The target is an ATPase from unclassified Armatimonadota, possibly a single domain of it.

Target sequence: MIKTIEKSVEIRGDRAAIWNVIESPETYTKWCEPFCVGTFYEGAWRMGNTVRFIGLDENGVRGGLVSEVATYEAGHQVTFRHKGFVQGDQDVFDTPEVAAWAGCEEGYVLEGGPDIYTLHVKCQVTEDMYDWMDATWGEAVGRIKAIAEGTESAT

Starting binder sequence: SKEEIRRGIEMLRKMYDSYMGRFIAKLREVAEKGEESEADRRHLRFLANMLGFIRRKIRYLERLLNQ

Predicted complex (target, then binder):
């Protein structure tokens, strides 16, 4: 069964600066730490592109998600449609867990302004992952806010 | 907070038990068939890797509790 996580947070700042915190590889790794320390992504956030969200285990072996960018508008929104899992140097598409989860979407929307924006996150997950993912997304959006507001200069 | 970390560990232990149950069930299925297909190997590897990820996350949170 698929459940939807929804988080919202208000962020003071400039639209482009806030979006840069979300999308920039350096700050992405920081705000994703609640999920897994050292998480990074490969691939550009552009409609139709494949993006892989990667963490390394203690032996340096890759694990994560392989996704397609379903929608993208820089500074405003992105939707990832998840397709499978990353396992080492390969993508895995043929397990019951993939079949139950593939097609789940993860989206970020930055609305409002000027000066105060609302970040909305929607993430579809399987029921068995919901509690952990829901709590972890709460921490992650809080980190996005903290980074964006700590780096925002008065204008 | 330490209470939030403890709740996180509890959530991850539930996930671990779920994946362990699936792993054991798959091992029993393969044993009953007397054969292991390439798809069976991929599924077992996937389940083992998920268990490893969950255990690594639990160990990380346990270290935070001891700080």
């Amino acid at each position: 069964m698929i459940k939807t996580i929804e988080k919202s947070v208000e962020i003071r700042g400039d639209r482009a600066a806030i979006w840069n915190v979300i999308e920039s590889p350096e700050t992405y790794t920081k705000w994703c730490e609640p999920f897994c320390v050292g998480t990074f992504y490969e691939g550009a956030w552009r409609m139709g592109n494949t993006v892989r969200f990667i963490g390394l285990d203690e032996n340096g072996v890759r694990g994560g998600l392989v996704s397609e960018v379903a929608t993208y508008e820089a500074g405003h929104q992105v939707t990832f449609r998840h397709k499978g899992f990353v396992q080492g140097d390969q993508d895995v598409f043929d397990t019951p867990e993939v079949a139950a989860w593939a097609g789940c979407e993860e989206g970020y929307v930055l609305e409002g302004g000027p000066d105060i924006y609302t970040l909305h996150v929607k993430c579809q997950v399987t029921e068995d992952m919901y509690d952990w993912m829901d709590a972890t997304w709460g921490e992650a959006v809080g980190r996005i806010k903290a980074i964006a507001e700590g780096t925002e200069s008065a204008t | 907070s330490k209470e939030e970390i403890r709740r996180g560990i509890e959530m991850l232990r539930k996930m671990y038990d779920s994946y362990m149950g699936r792993f054991i069930a798959k091992l029993r299925e393969v044993a009953e068939k007397g054969e292991e297909s390439e798809a069976d190997r991929r599924h077992l590897r996937f389940l083992a890797n998920m268990l490893g990820f969950i255990r690594r996350k639990i160990r990380y949170l346990e270290r935070l509790l001891n700080q």

Every structure and binding outcome here is a computed prediction, and none has been measured in an experiment.

## A39->V + F53->M

In the binder's second helix, A39 has no steady partner and F53 rests against the target's C36. Is A39->V + F53->M expected to increase affinity for the target?

Yes, an increase is expected, and this mutant becomes the best design so far. V39 grazes the target's D94, while M53 lies against its G55, D57 and G63. Flexible methionine may suit this glycine-lined surface better than a rigid ring, though neither substitution is tested alone.

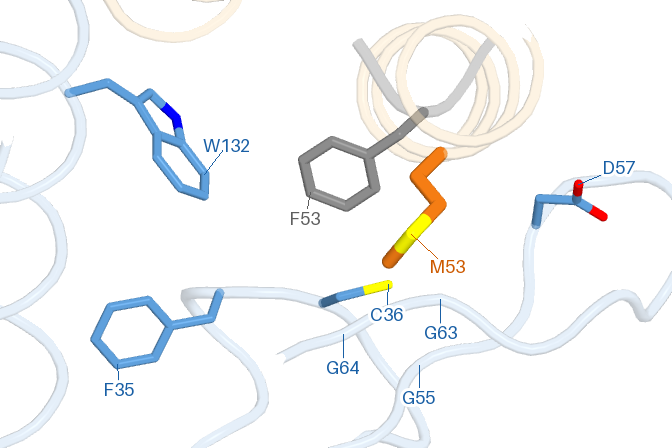
F53->M near the target's G55, D57 and G63, with the old side chain gray, the new one orange and target residues blue. Each close-up shows one of several predicted models, with close polar atoms joined by dashes; the discussion ignores those that don't recur across predictions.

## R56->H

R56, in the second helix, hydrogen-bonds to the target's backbone at V37 and L56 and touches its D57 and E58. Does the R56->H mutant bind less well than the best design so far?

Yes, it is predicted to bind less well. H56 still touches D57 and E58 but loses the backbone bonds, probably because histidine is too short to reach.

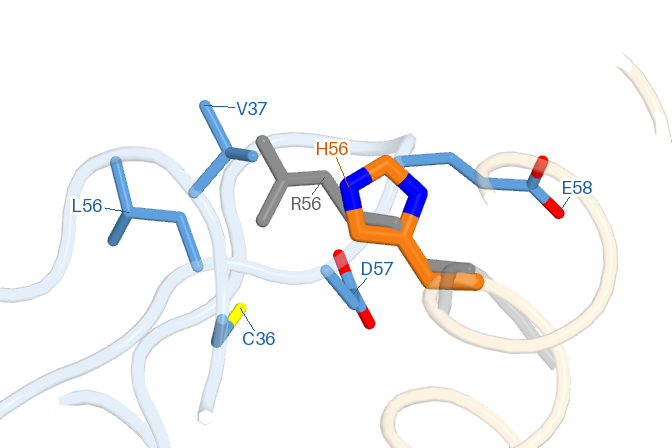
R56->H beside the target's V37, L56, D57 and E58.

## M11->E

M11, in the first helix, sits against the target's D131, W132 and A135. What does M11->E do to the interaction?

It is predicted to loosen it greatly, leaving no reliable placement for the binder. The likely cost is putting a negative charge against a tryptophan ring and beside the already negative D131.

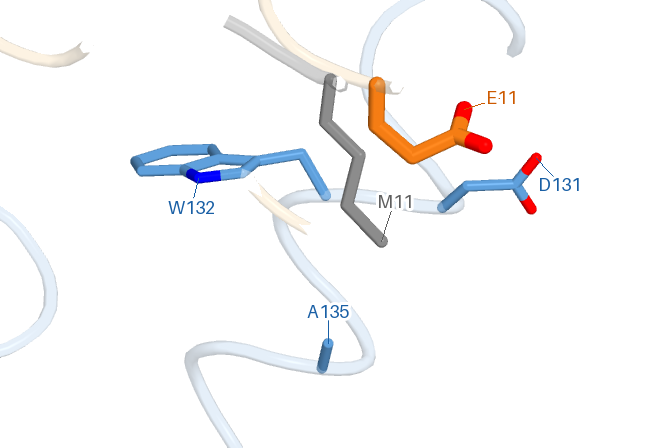
M11->E with the target's D131, W132 and A135.

## N49->M + M53->E + R55->K + Y60->F

Along the second helix, N49 hydrogen-bonds to the target's D57 and touches Q87, M53 covers the glycine patch, R55 forms a salt bridge with E58, and Y60 rests on V37. Would N49->M + M53->E + R55->K + Y60->F be worth keeping?

No, predicted binding declines sharply. M49 meets the target's F85 and Q87 and F60 stays on V37, but E53 only skims G63 and G64, and K55 has no steady partner. Binder R56 also loses its backbone bonds. Glutamate near the target's acidic D57 is one plausible culprit among several.

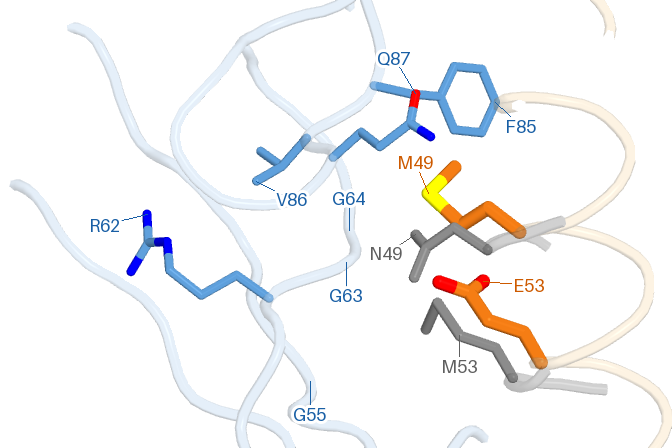
N49->M + M53->E near the target's G63, G64, F85 and Q87.

## H43->W + K57->W

Also in the second helix, H43 touches the target's T95 and P96 and hydrogen-bonds to E97, while K57 leans on F35. Is H43->W + K57->W expected to raise affinity?

No, a large decrease is expected, and the binding arrangement becomes uncertain. The bulky rings may not fit, but this mutant cannot show which matters more.

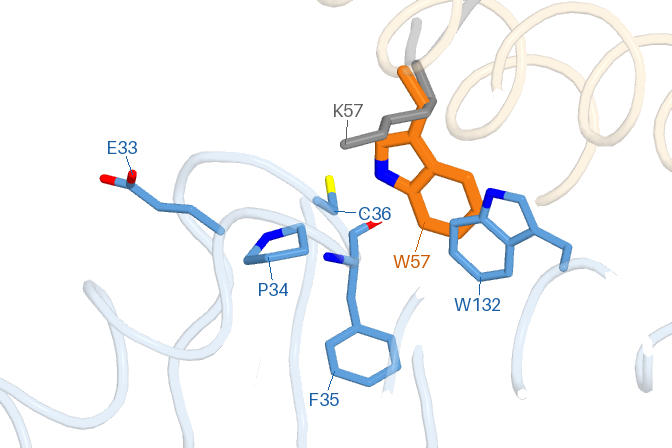
K57->W near the target's P34, F35 and C36.

## K57->W

With H43 left in place, does K57->W alone, replacing the lysine against the target's F35, weaken binding?

Yes, weaker binding is predicted, though the drop is smaller than with both tryptophans. W57 hydrogen-bonds to the backbone of the target's F35 and touches C36, so the contacts do not explain the loss. The comparison suggests that H43->W added harm of its own.

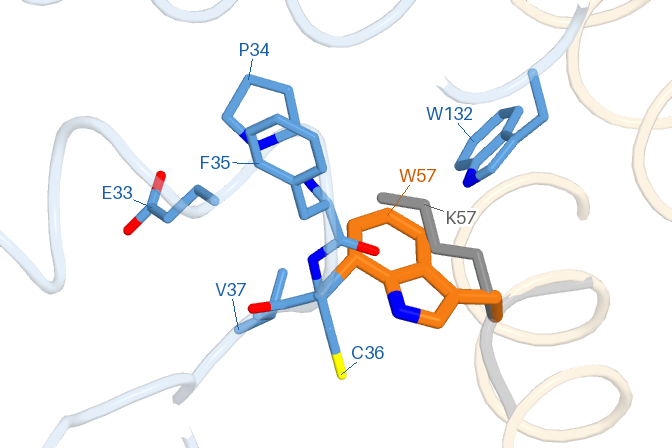
K57->W beside the target's F35, C36 and V37.

## M11->L + L12->M + F46->W + R55->K

Binder M11 and L12 flank the target's W132, F46 lies against its F85 and E97, and R55 pairs with its E58. How does M11->L + L12->M + F46->W + R55->K affect the interaction?

It loosens it considerably in the prediction. L11 loses the target's A135, yet M12 keeps W132, W46 adds Q87 and K55 retains the salt bridge. Such modest contact changes leave the drop unexplained, although side-chain shape may matter here.

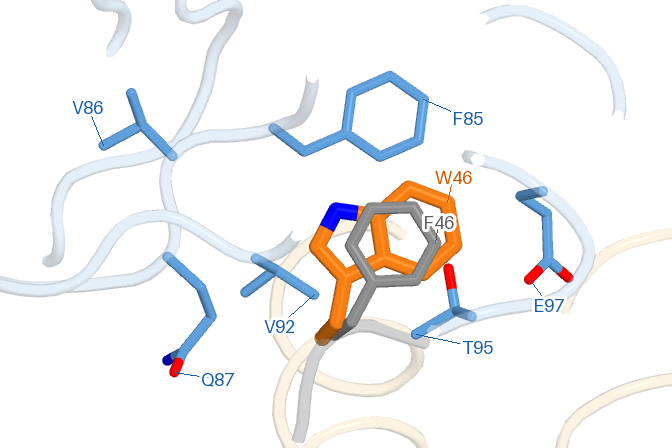
F46->W among the target's F85, Q87 and E97.

## R56->K + R59->Q

Binder R56 reaches the target's backbone at V37 and L56, and nearby R59 forms a salt bridge with its E58. Would R56->K + R59->Q be worth adopting?

Not especially; predicted binding hardly changes, and the pair is left behind. K56 keeps the bond to L56, and Q59 hydrogen-bonds to E58. Lysine apparently preserves enough of the reach and charge that histidine lacked.

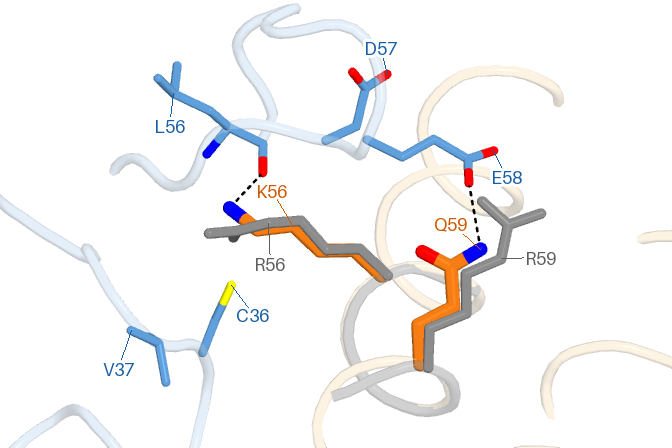
R56->K + R59->Q beside the target's L56, D57 and E58.

## K57->Q

Binder K57 still leans on the target's F35. Is K57->Q expected to increase affinity?

Yes, a large increase is expected, making this the best design so far. Q57 hydrogen-bonds to the target's backbone at E33, P34 and V37 and touches F35 and C36. Its compact amide both donates and accepts hydrogen bonds, which probably suits this exposed backbone better than lysine or tryptophan, whose side chains only donate.

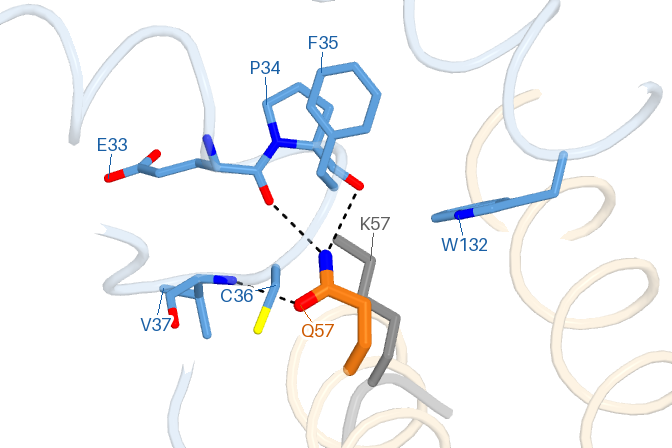
K57->Q alongside the target's E33, P34, F35, C36 and V37.

## N49->R

Binder N49 hydrogen-bonds to the target's D57 and touches Q87. Does the N49->R mutant bind less well than the best design so far?

Yes, much less well, according to the prediction. R49 turns to the target's G63 and the backbone of R62. Binder M53 loses G63, and binder G52 loses a backbone hydrogen bond with the target's E58. The long, charged side chain seems to displace its neighbors.

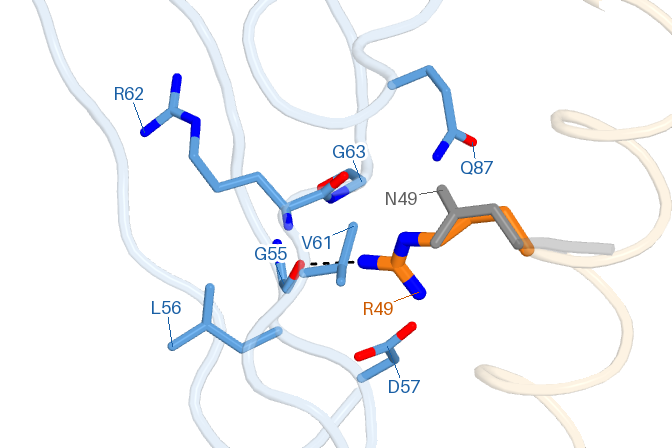
N49->R near the target's D57, R62, G63 and Q87.

## M11->F + R22->Y + R42->I + Y60->K

Binder M11 rests on the target's W132 patch and Y60 on its V37. R22, in the first helix, forms salt bridges with the target's E97 and D128, as R42, in the second, does with D94. What does M11->F + R22->Y + R42->I + Y60->K do to the interaction?

It is predicted to loosen it severely, and no dependable complex emerges. Removing salt bridges while reshaping nonpolar contacts may be too much at once, and no single substitution can be blamed.

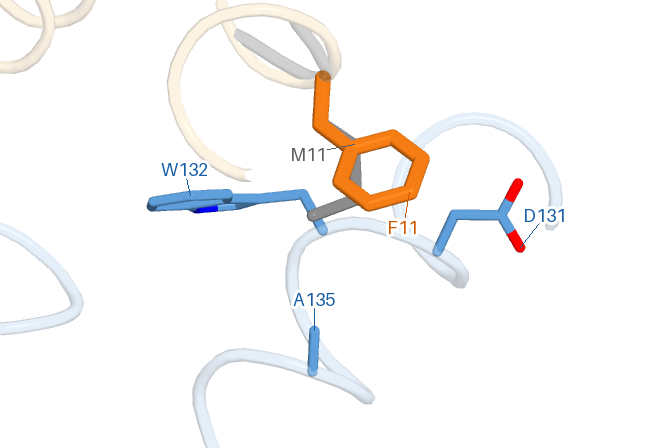
M11->F laid onto the earlier design's pose, beside the target's D131, W132 and A135.

## V39->F + L47->F

In the second helix, V39 touches the target's D94 and L47 just brushes its E97. Would V39->F + L47->F be worth keeping?

No, predicted binding declines. F39 meets the target's D94 and T95, and F47 presses against E97, but binder R22 loses its salt bridge with E97 and G52 its backbone bond with E58. Purely nonpolar rings may be poor partners for these acidic residues.

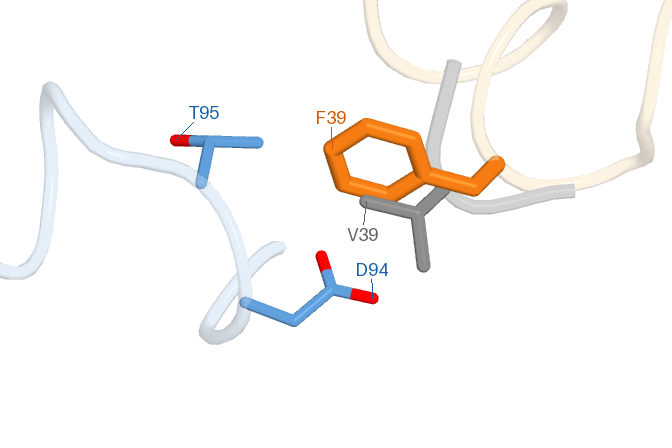
V39->F next to the target's D94 and T95.

## G8->L + L47->Y + N49->I + M50->F

G8, in the first helix, hardly reaches the target's W132. In the second, L47 brushes its E97, N49 contacts its D57 and Q87, and M50 has no steady partner. Is G8->L + L47->Y + N49->I + M50->F expected to raise affinity?

Yes, an increase is expected, and this becomes the best design so far. L8 skims the target's W132, A135 and T136, Y47 hydrogen-bonds to E97, I49 settles against V61 and Q87, and F50 reaches M129. Binder Y19 also gains a hydrogen bond to the target's D128.

The added nonpolar contact probably helps. So may tyrosine's hydroxyl, which phenylalanine lacked, since it gives E97 a partner as binder R22 lets go. The credit belongs to the whole set.

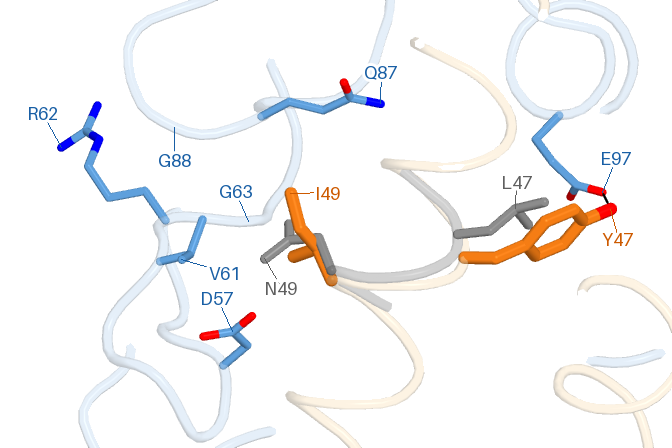
L47->Y + N49->I with the target's V61, Q87 and E97.

## E4->A + R42->M + R45->M + F46->L

E4, in the first helix, sits near the target's like-charged E139. Binder R42 touches the target's V92 and pairs with D94, R42 and R45 both hydrogen-bond to Q87, and F46 lies on F85 and E97. Does E4->A + R42->M + R45->M + F46->L weaken binding?

Yes, weaker binding is predicted. A4 removes the charge conflict, but M42 makes only glancing contacts and M45 touches Q87 without bonding to it. L46 keeps the old partners and adds Q87. Lost polar bonds or the missing aromatic ring could be responsible.

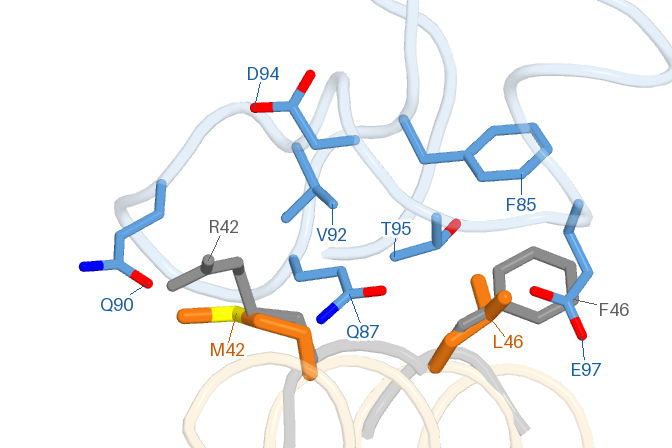
R42->M + F46->L near the target's F85, Q87, D94 and E97.

## R42->A

What does R42->A alone, removing the side chain that meets the target's V92 and D94, do to the interaction?

Nothing notable; the predicted interaction holds, and R42 stays. A42 loses those contacts but keeps its backbone hydrogen bond to the target's Q87. The salt bridge appears dispensable, so the previous decline probably had another cause.

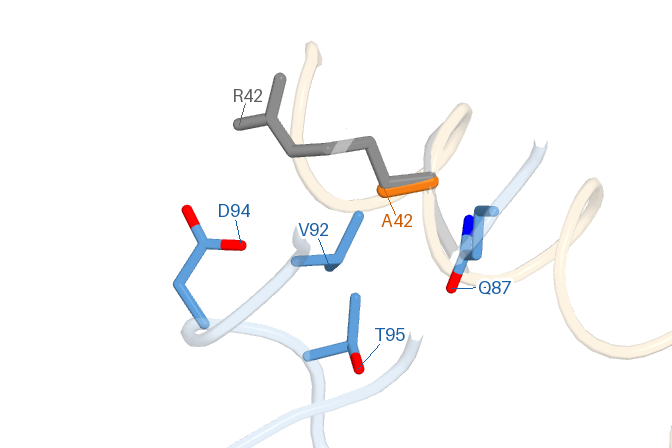
R42->A near the target's Q87, V92 and D94.

## E4->R

Binder E4 remains close to the target's negative E139. Would E4->R be worth keeping?

Not especially; predicted binding is about the same, and E4 stays. R4 forms a salt bridge with E139, but charge pairs at the rim of an interface are probably screened by water.

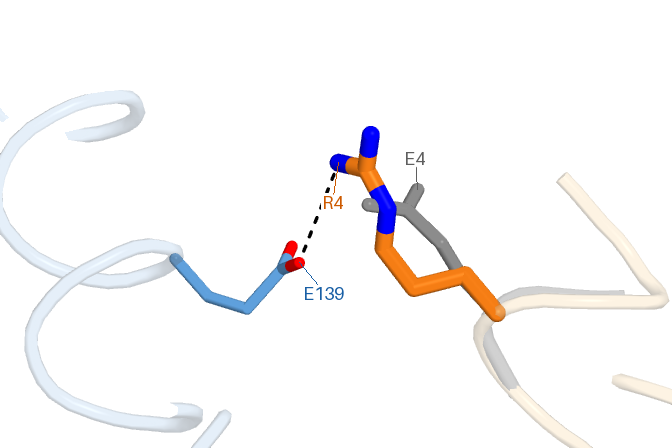
E4->R opposite the target's E139.

## The best design overall

The best design carries G8->L + A39->V + L47->Y + N49->I + M50->F + F53->M + K57->Q. It is predicted to bind far better than the starting binder, with a confidently modelled interface.

Final binder sequence: SKEEIRRLIEMLRKMYDSYMGRFIAKLREVAEKGEESEVDRRHLRFYAIFLGMIRRQIRYLERLLNQ

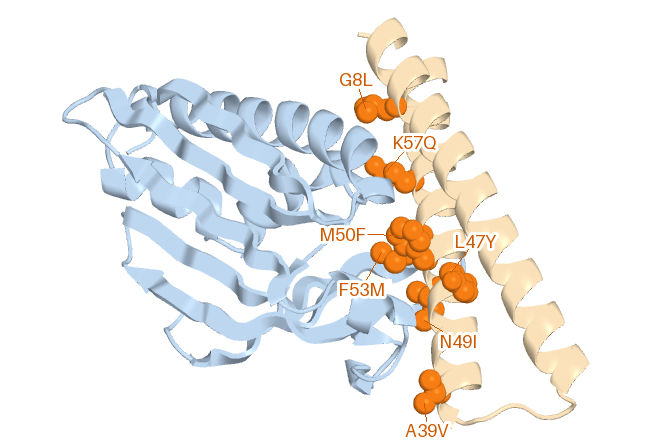
The whole final complex, with the target pale blue, the binder pale orange and side chains that differ from the start as orange spheres.

## What does this target want from a binder?

The predictions favor nonpolar side chains over the target's M129, W132 and A135, supplied by binder M11, L12, M15 and F50. They also favor glutamine at binder position 57 for the target's backbone from E33 to V37, the clearest gain from a single substitution. Position 56 suits a long, positive side chain that reaches the target's backbone at L56.

With evidence only from combined substitutions, the predictions favor binder M53 on the glycine patch, I49 against the target's V61, and Y47 bonding to its E97. Binder H43, R45, F46 and R55 are best retained, with the same caution.

They disfavor glutamate at binder position 11, arginine at 49, histidine at 56, and tryptophan at 57 and probably 43. Salt bridges from positions 4 and 42 add little to predicted binding, so nonpolar fit and well-placed hydrogen bonds deserve attention first.